User: The target is antibiotic biosynthesis monooxygenase from Gammaproteobacteria.

Target sequence: MAIGMIARIKIQEGKNDEFEAVFKKLEAAVAENEDGCNFYSCHRTEDPNVYVVLEQYKDGDAMAAHGKSDHFRTFGREMGAFMDGRPDLEQLTSIS

Starting nanobody, numbered sequentially along the chain: QVQLQESGGGLVQAGGSLRLSCAASGNIFFPFDYGWYRQAPGKERELVAGINAYLGTDYADSVKGRFTISRDNAKNTVYLQMNSLKPEDTAVYYCAVSSSISGFREEEYDYWGQGTQVTVSS

In silico complex, binder last:
């Protein structure tokens, strides 16, 4: 069963360009290095200070690999400088 | 404010097992990283195991294959299953939590427990 993850990230006012630039690097690294990640994509919302990341992993091992990866840890720390608090995370199970 | 309470320590003979628990309470909805650290007398505190919100784990080489970290997000609790215990595992064990990505680096953890003693006799 594929595992979905929704991450809701609030950012510091006025830090949109900086946050998006770092997140694009993370998206590229995920695409290059994580065969078990079906999609990993950050989206703007109606609130300009809130982003939503949509993620899907083919199984629990793929999700664990994402969490252990150097690129996740490196870029996650870098984007933390622009965030306002911790992400809200919700884990989902695919019906397929 | 986050408070951490460890439990499950004690005295055990070599080859035995213990399960440590650490319950997080307070103003924390979803801890991002948990870590277990230990400190033996006269030694520096060292990482034993870490687990993040994506269930990514890391272990000290000295405990790989013997210890398993896990988390129950509904209970805001982290566990350390310790099997095949050795006298050199004797230490005070601390749990730690970060509300952000820590990479399991000691200086990045926001909150620490008081510690629980594990003593392994030969």
């Amino acid at each position: 069963m594929a595992i979905g993850m929704i991450a809701r990230i609030k950012i510091q006012e006025g830090k949109n360009d900086e946050f998006e630039a770092v997140f694009k690097k993370l998206e590229a690294a995920v695409a290059e290095n994580e065969d078990g990640c079906n999609f990993y994509s950050c989206h703007r919302t109606e609130d300009p200070n809130v982003y939503v990341v949509l993620e899907q992993y083919k199984d629990g091992d793929a999700m664990a690999a994402h969490g252990k990866s150097d690129h996740f840890r490196t870029f996650g720390r870098e984007m933390g400088a622009f965030m306002d608090g911790r992400p809200d995370l919700e884990q989902l199970t695919s019906i397929s | 404010q986050v408070q951490l309470q460890e439990s499950g320590g004690g005295l055990v003979q070599a080859g035995g097992s213990l399960r440590l628990s650490c319950a997080a309470s307070g103003n924390i909805f979803f801890p991002f990283d948990y870590g277990w650290y230990r400190q033996a007398p006269g030694k520096e505190r060292e990482l034993v195991a870490g687990i993040n919100a994506y269930l990514g784990t890391d272990y000290a080489d000295s405990v790989k294959g013997r210890f398993t970290i896990s988390r129950d997000n509904a209970k805001n609790t982290v566990y350390l299953q310790m099997n095949s215990l050795k006298p050199e595992d004797t230490a005070v064990y601390y749990c730690a939590v970060s509300s952000s990505i820590s990479g399991f680096r000691e200086e990045e953890y926001d909150y620490w427990g008081q510690g629980t003693q594990v003593t392994v006799s030969s």

Expert: All structures and binding outcomes here are computed, not measured.

User: Is the nanobody predicted to bind better with tyrosine in place of Phe32, aspartate in place of Asn52 and aspartate in place of Ser99?

Expert: Yes, better, though the contacts hardly explain it. In CDR1, residue 32 lets go of the target's Phe72 and Pro87. In CDR2, residue 52 loses its hydrogen bond to the target's Gly67 backbone, and Asp99 in CDR3 finds no stable partner. The binder's Glu108 stops packing on target Arg77, while Ile101 gains a backbone hydrogen bond there. This mutant becomes the current lead.

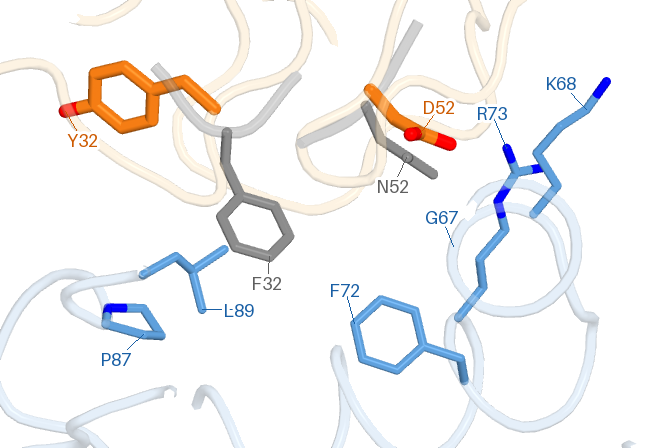
Aspartate in place of Asn52 and tyrosine in place of Phe32 near target Gly67, Phe72 and Pro87, with old side chains gray, new ones orange and target residues blue. These views use one predicted model apiece and draw its polar contacts as dashes; the text goes by what most predictions agree on, which may be fewer bonds.

User: Should I expect proline in place of Tyr54 and tyrosine in place of Asp58 to leave binding intact, or change it?

Expert: Expect a large change for the worse, with no reliable pose. Tyr54 nestles among the target's Met5, Glu55, Tyr57, Met63, His66, Gly67 and Phe72, hydrogen bonding to Glu55. Asp58 has no steady contact, so the likelier cause is that proline cannot fill that pocket.

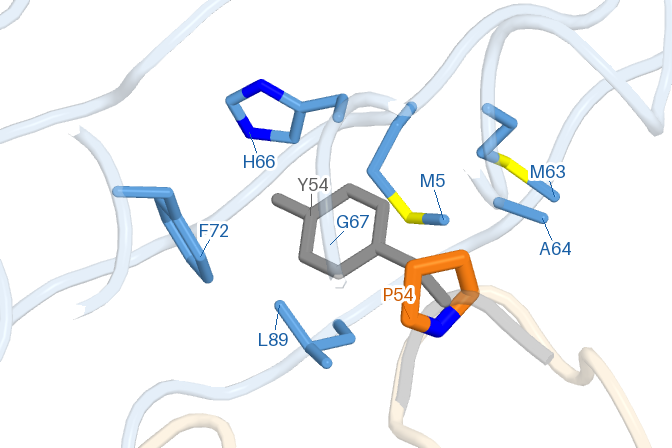
Proline in place of Tyr54, with target Met5, Met63, His66 and Phe72.

User: Is the predicted effect of tyrosine in place of Glu108 positive, negative or null?

Expert: Strongly positive. This CDR3 position trades a salt bridge with target Arg77 for packing against it, and the binder's Arg105 no longer sits near that like charge. An aromatic ring may suit arginine's flat, charged end better than an exposed ion pair does. This is now the current lead.

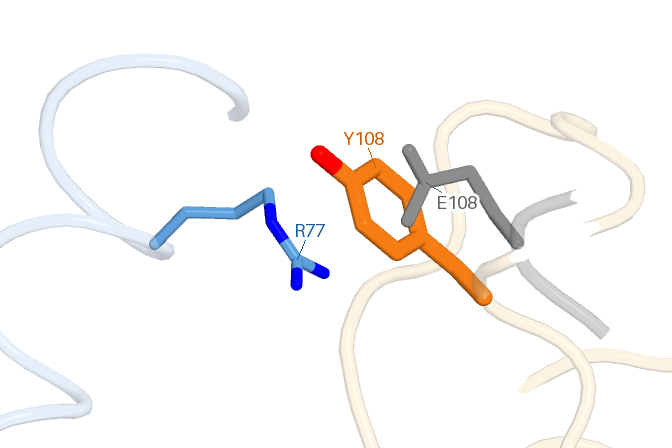
Tyrosine in place of Glu108, beside target Arg77.

User: Does modelled binding improve with tyrosine in place of Phe30 and asparagine in place of Ser102?

Expert: No, it is far worse. Residue 30 swaps a backbone hydrogen bond with target Arg86 for packing on Leu89, while residue 102 still only grazes target Arg77. The binder's Ile101 stops packing on Arg77, and Asp52 gains a salt bridge to target Arg73. These mixed changes single out neither edit.

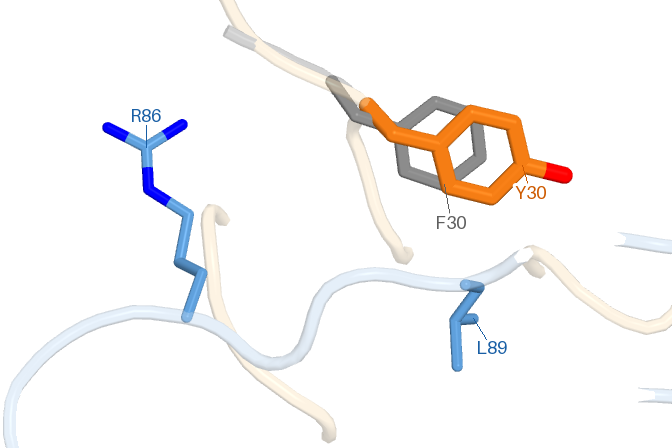
Tyrosine in place of Phe30, with target Arg86 and Leu89.

User: Should I expect glutamate in place of Ile28 and tryptophan in place of Tyr54 to change binding?

Expert: Yes, greatly for the worse, and the predicted pose becomes uncertain. Ile28 has no lasting target contact, so suspicion falls on tryptophan, which is bulkier than tyrosine and lacks the hydroxyl for target Glu55.

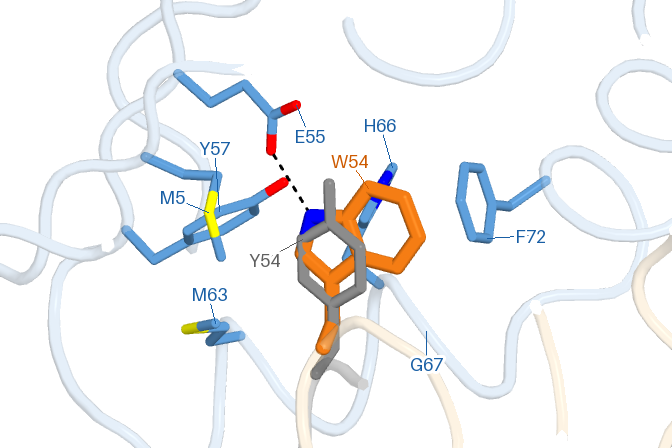
Tryptophan in place of Tyr54, with target Glu55, Tyr57, His66 and Phe72.

User: What is the computed effect on affinity of leucine in place of Phe29?

Expert: About null. Phe29 rests against target Arg86 and leucine makes no steady contact, so that packing seems dispensable. The current lead stays.

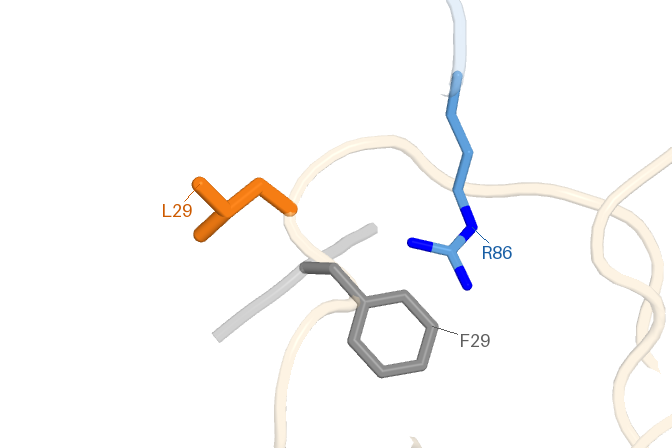
Leucine in place of Phe29, near target Arg86.

User: Is predicted binding better with leucine in place of Phe29 together with proline in place of Phe30?

Expert: Yes, better. Pro30 only brushes target Arg86, but Leu29 takes over the backbone hydrogen bond to it and packs on both Arg86 and Asp88. The binder's Asp99 also gains a salt bridge to Arg86. Since leucine alone changes little, proline appears to make the difference, perhaps by shaping CDR1. Both edits join the current lead.

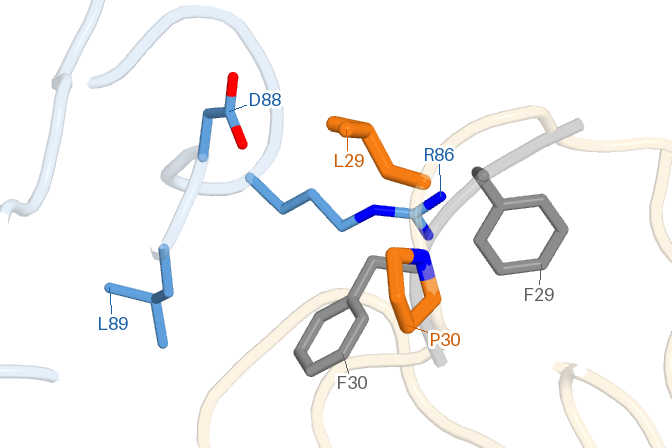
Leucine in place of Phe29 and proline in place of Phe30, with target Arg86 and Asp88.

User: Would you expect glycine in place of Leu29 and aspartate in place of Leu55 to leave binding intact?

Expert: No, the prediction is worse. Glycine gives up the hydrogen bond and packing at target Arg86 and Asp88. Asp55 still lies against target Met63, but a charge is a poor match for that greasy side chain. Either edit could be responsible.

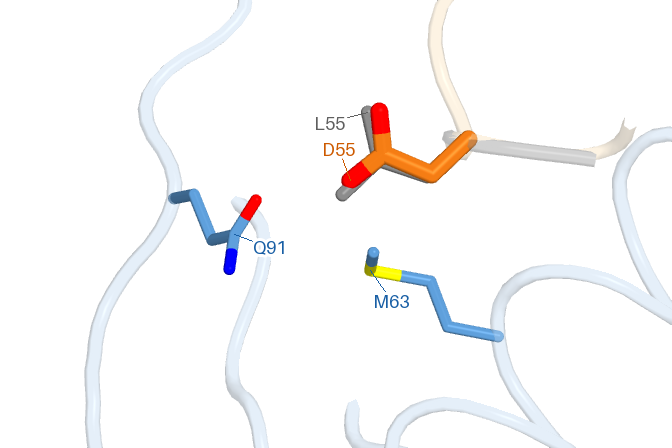
Aspartate in place of Leu55, with target Met63 and Gln91.

User: Which way does predicted affinity go with arginine in place of Leu29 and serine in place of Asp99?

Expert: Sharply down. Arg29 keeps leucine's contacts and adds a salt bridge to target Asp88 and a hydrogen bond to the Arg86 backbone. However, it brings positive charge near Arg86 just as Ser99 abandons the salt bridge there, which plausibly outweighs the gains.

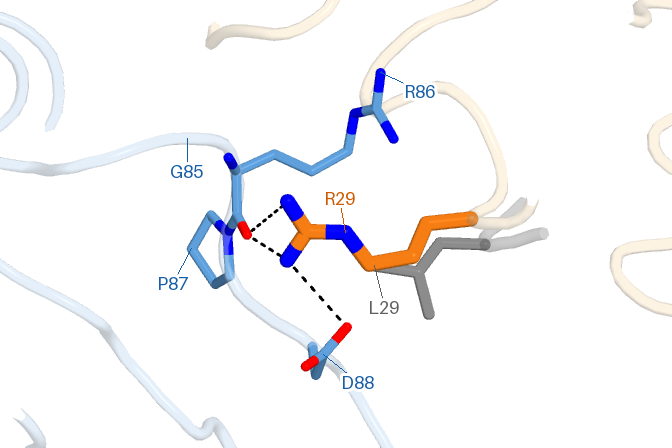
Arginine in place of Leu29, with target Arg86, Pro87 and Asp88.

User: Is binding modelled as better with glutamate in place of Asp52 and methionine in place of Phe104?

Expert: No, much worse. The old residues only skim the target, both near Arg73, and the new ones hold no contact. The pose shifts: the binder's Leu55 slides from target Met63 to Ala64, and Leu29 loses its Arg86 hydrogen bond and Asp88 packing. Lightly touching residues may still help position the loops.

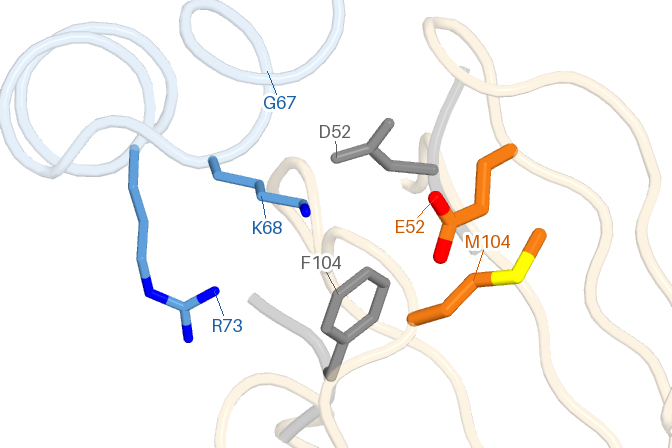
Glutamate in place of Asp52 and methionine in place of Phe104, near target Gly67, Lys68 and Arg73.

User: Should I expect a change from glutamate in place of Tyr54, valine in place of Phe104 and serine in place of Tyr108?

Expert: Expect far weaker binding, with no dependable pose. The edits remove the pocket-filling ring, the ring against target Arg77 and a light touch on Arg73. Glutamate might also be repelled by the target's Glu55, though the causes cannot be separated.

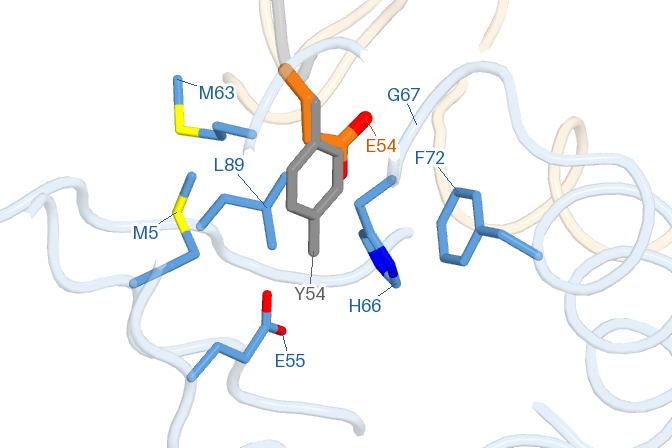
Glutamate in place of Tyr54, laid onto the earlier design's pose, with target Glu55, His66 and Phe72.

User: Is the computed effect of glutamate in place of Leu29 and tryptophan in place of Thr57 positive, negative or null?

Expert: Strongly negative. Glu29 barely reaches target Arg86 and loses leucine's packing on Asp88, which may repel it. In CDR2, Trp57 loses the backbone hydrogen bond that threonine makes to target Lys68. Both losses may matter.

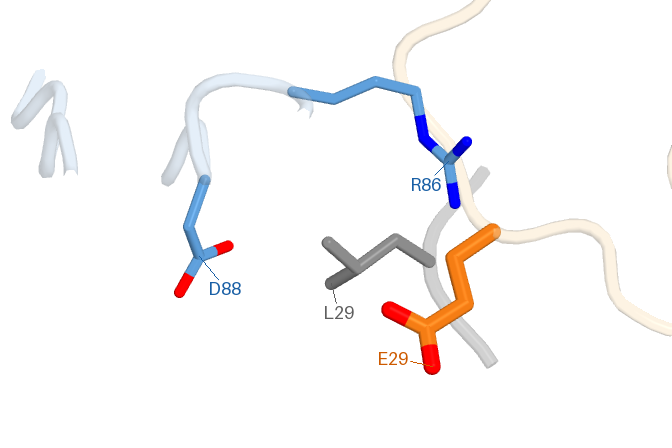
Glutamate in place of Leu29, with target Arg86 and Asp88.

User: Does the prediction improve with phenylalanine in place of Leu29 and glycine in place of Asp52?

Expert: No, it is far worse, and no trustworthy pose emerges. Leucine's hold on target Arg86 and Asp88 is replaced, as is aspartate's faint contact around Gly67. Earlier leads tolerate Phe29, so it may fit poorly beside Pro30, or glycine may loosen CDR2.

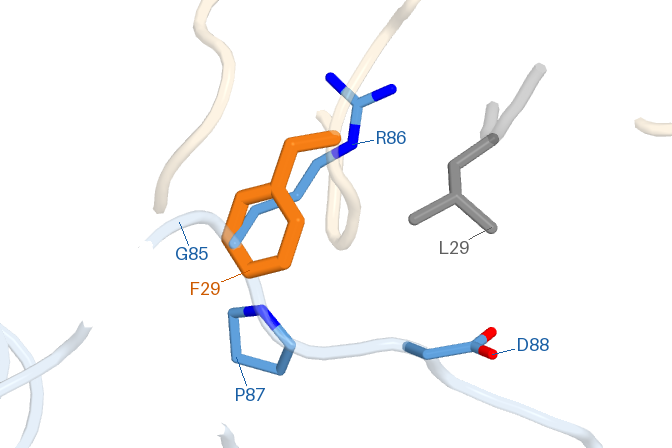
Phenylalanine in place of Leu29, laid onto the earlier design's pose, with target Arg86 and Asp88.

User: Should I expect isoleucine in place of Tyr32 and asparagine in place of Ser100 to leave binding intact, or change it?

Expert: Expect a change for the better. Tyr32 by now packs on the target's Pro87 and Leu89, whereas Ile32 packs on Arg86 and Pro87. Asn100 lightly meets target Gly76, Arg77 and Gly80, where serine has no steady contact. The binder's Pro31 also settles against Arg86, and Asp52 against Gly67, suggesting a snugger fit. The pair enters the current lead.

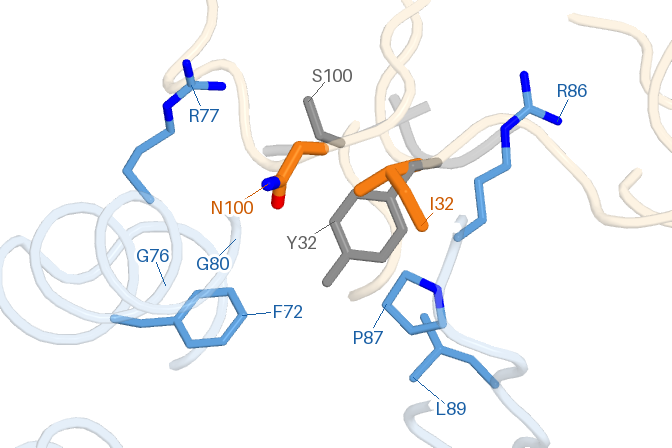
Isoleucine in place of Tyr32 and asparagine in place of Ser100, with target Gly76, Arg77, Arg86 and Pro87.

User: What is the predicted effect of asparagine in place of Asp52 and glycine in place of Ile101?

Expert: Heavily negative, leaving the pose in doubt. Asp52 packs on target Gly67, but the starting design docks with asparagine there. Ile101 is the likelier loss, since glycine cannot reproduce its packing on the target's helical Phe72, Arg73 and Gly76.

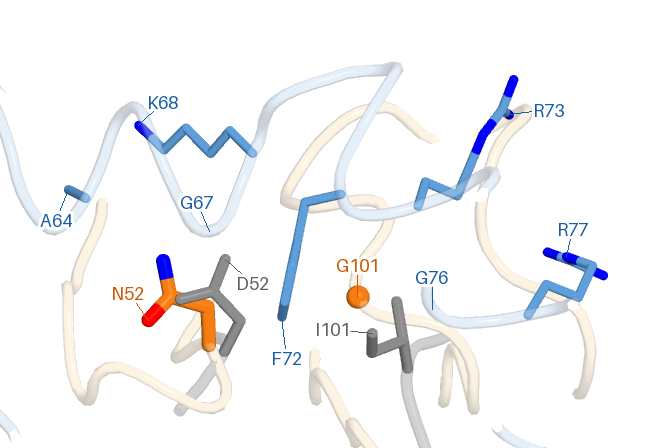
Glycine in place of Ile101 and asparagine in place of Asp52, with target Gly67, Phe72, Arg73 and Gly76.

User: Is modelled binding better with histidine in place of Asp99?

Expert: No, far worse. The salt bridge to target Arg86 dwindles to a glancing contact. The binder's Asn27 also stops packing on Arg86, and Leu29 loses its hydrogen bond there and its packing on Asp88. Aspartate may hold the arginine where CDR1 can grip it.

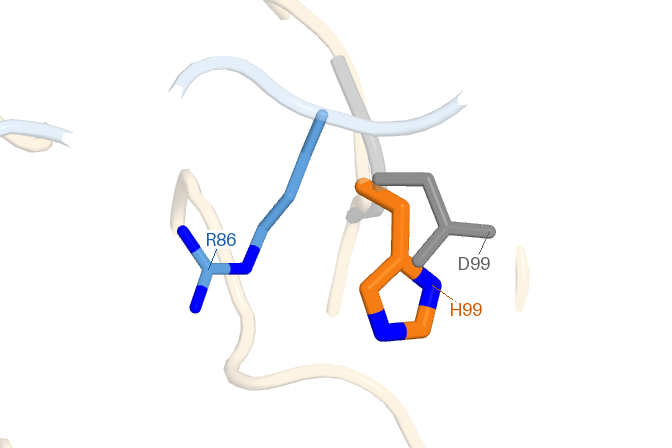
Histidine in place of Asp99, beside target Arg86.

User: Which design is best overall, and what does this target want?

Expert: The best carries Leu29, Pro30, Ile32, Asp52, Asp99, Asn100 and Tyr108. It has a confident modelled interface and is predicted to bind far better than the start.

Final sequence: QVQLQESGGGLVQAGGSLRLSCAASGNILPPIDYGWYRQAPGKERELVAGIDAYLGTDYADSVKGRFTISRDNAKNTVYLQMNSLKPEDTAVYYCAVSDNISGFREEYYDYWGQGTQVTVSS

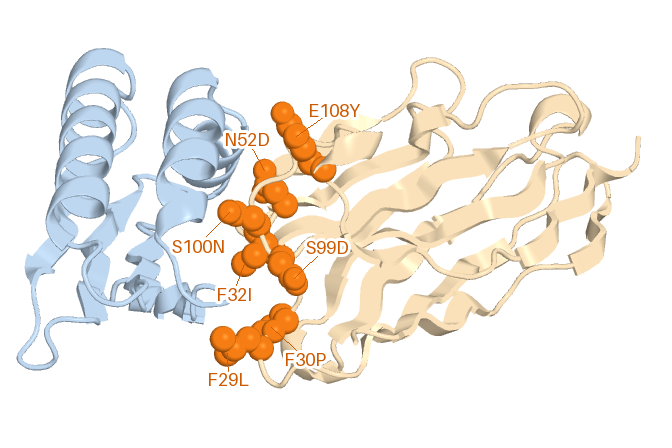
The final complex, with the target pale blue, the binder pale orange and side chains that differ from the start as orange spheres.

The predictions favor tyrosine at binder position 54, filling the pocket and hydrogen bonding to target Glu55, with nonpolar Leu55 against target Met63. Along the target's helix, they favor hydrophobic Ile101 on Phe72 and aromatic Tyr108 on Arg77. Around target Arg86, they favor a negative charge at binder position 99 and compact, nonpolar Leu29, Pro30 and Ile32.

They disfavor histidine at 99 and, judging only from combined edits, replacing Tyr54, putting a charge or glycine at 29, stripping Ile101's side chain, or changing Asp52.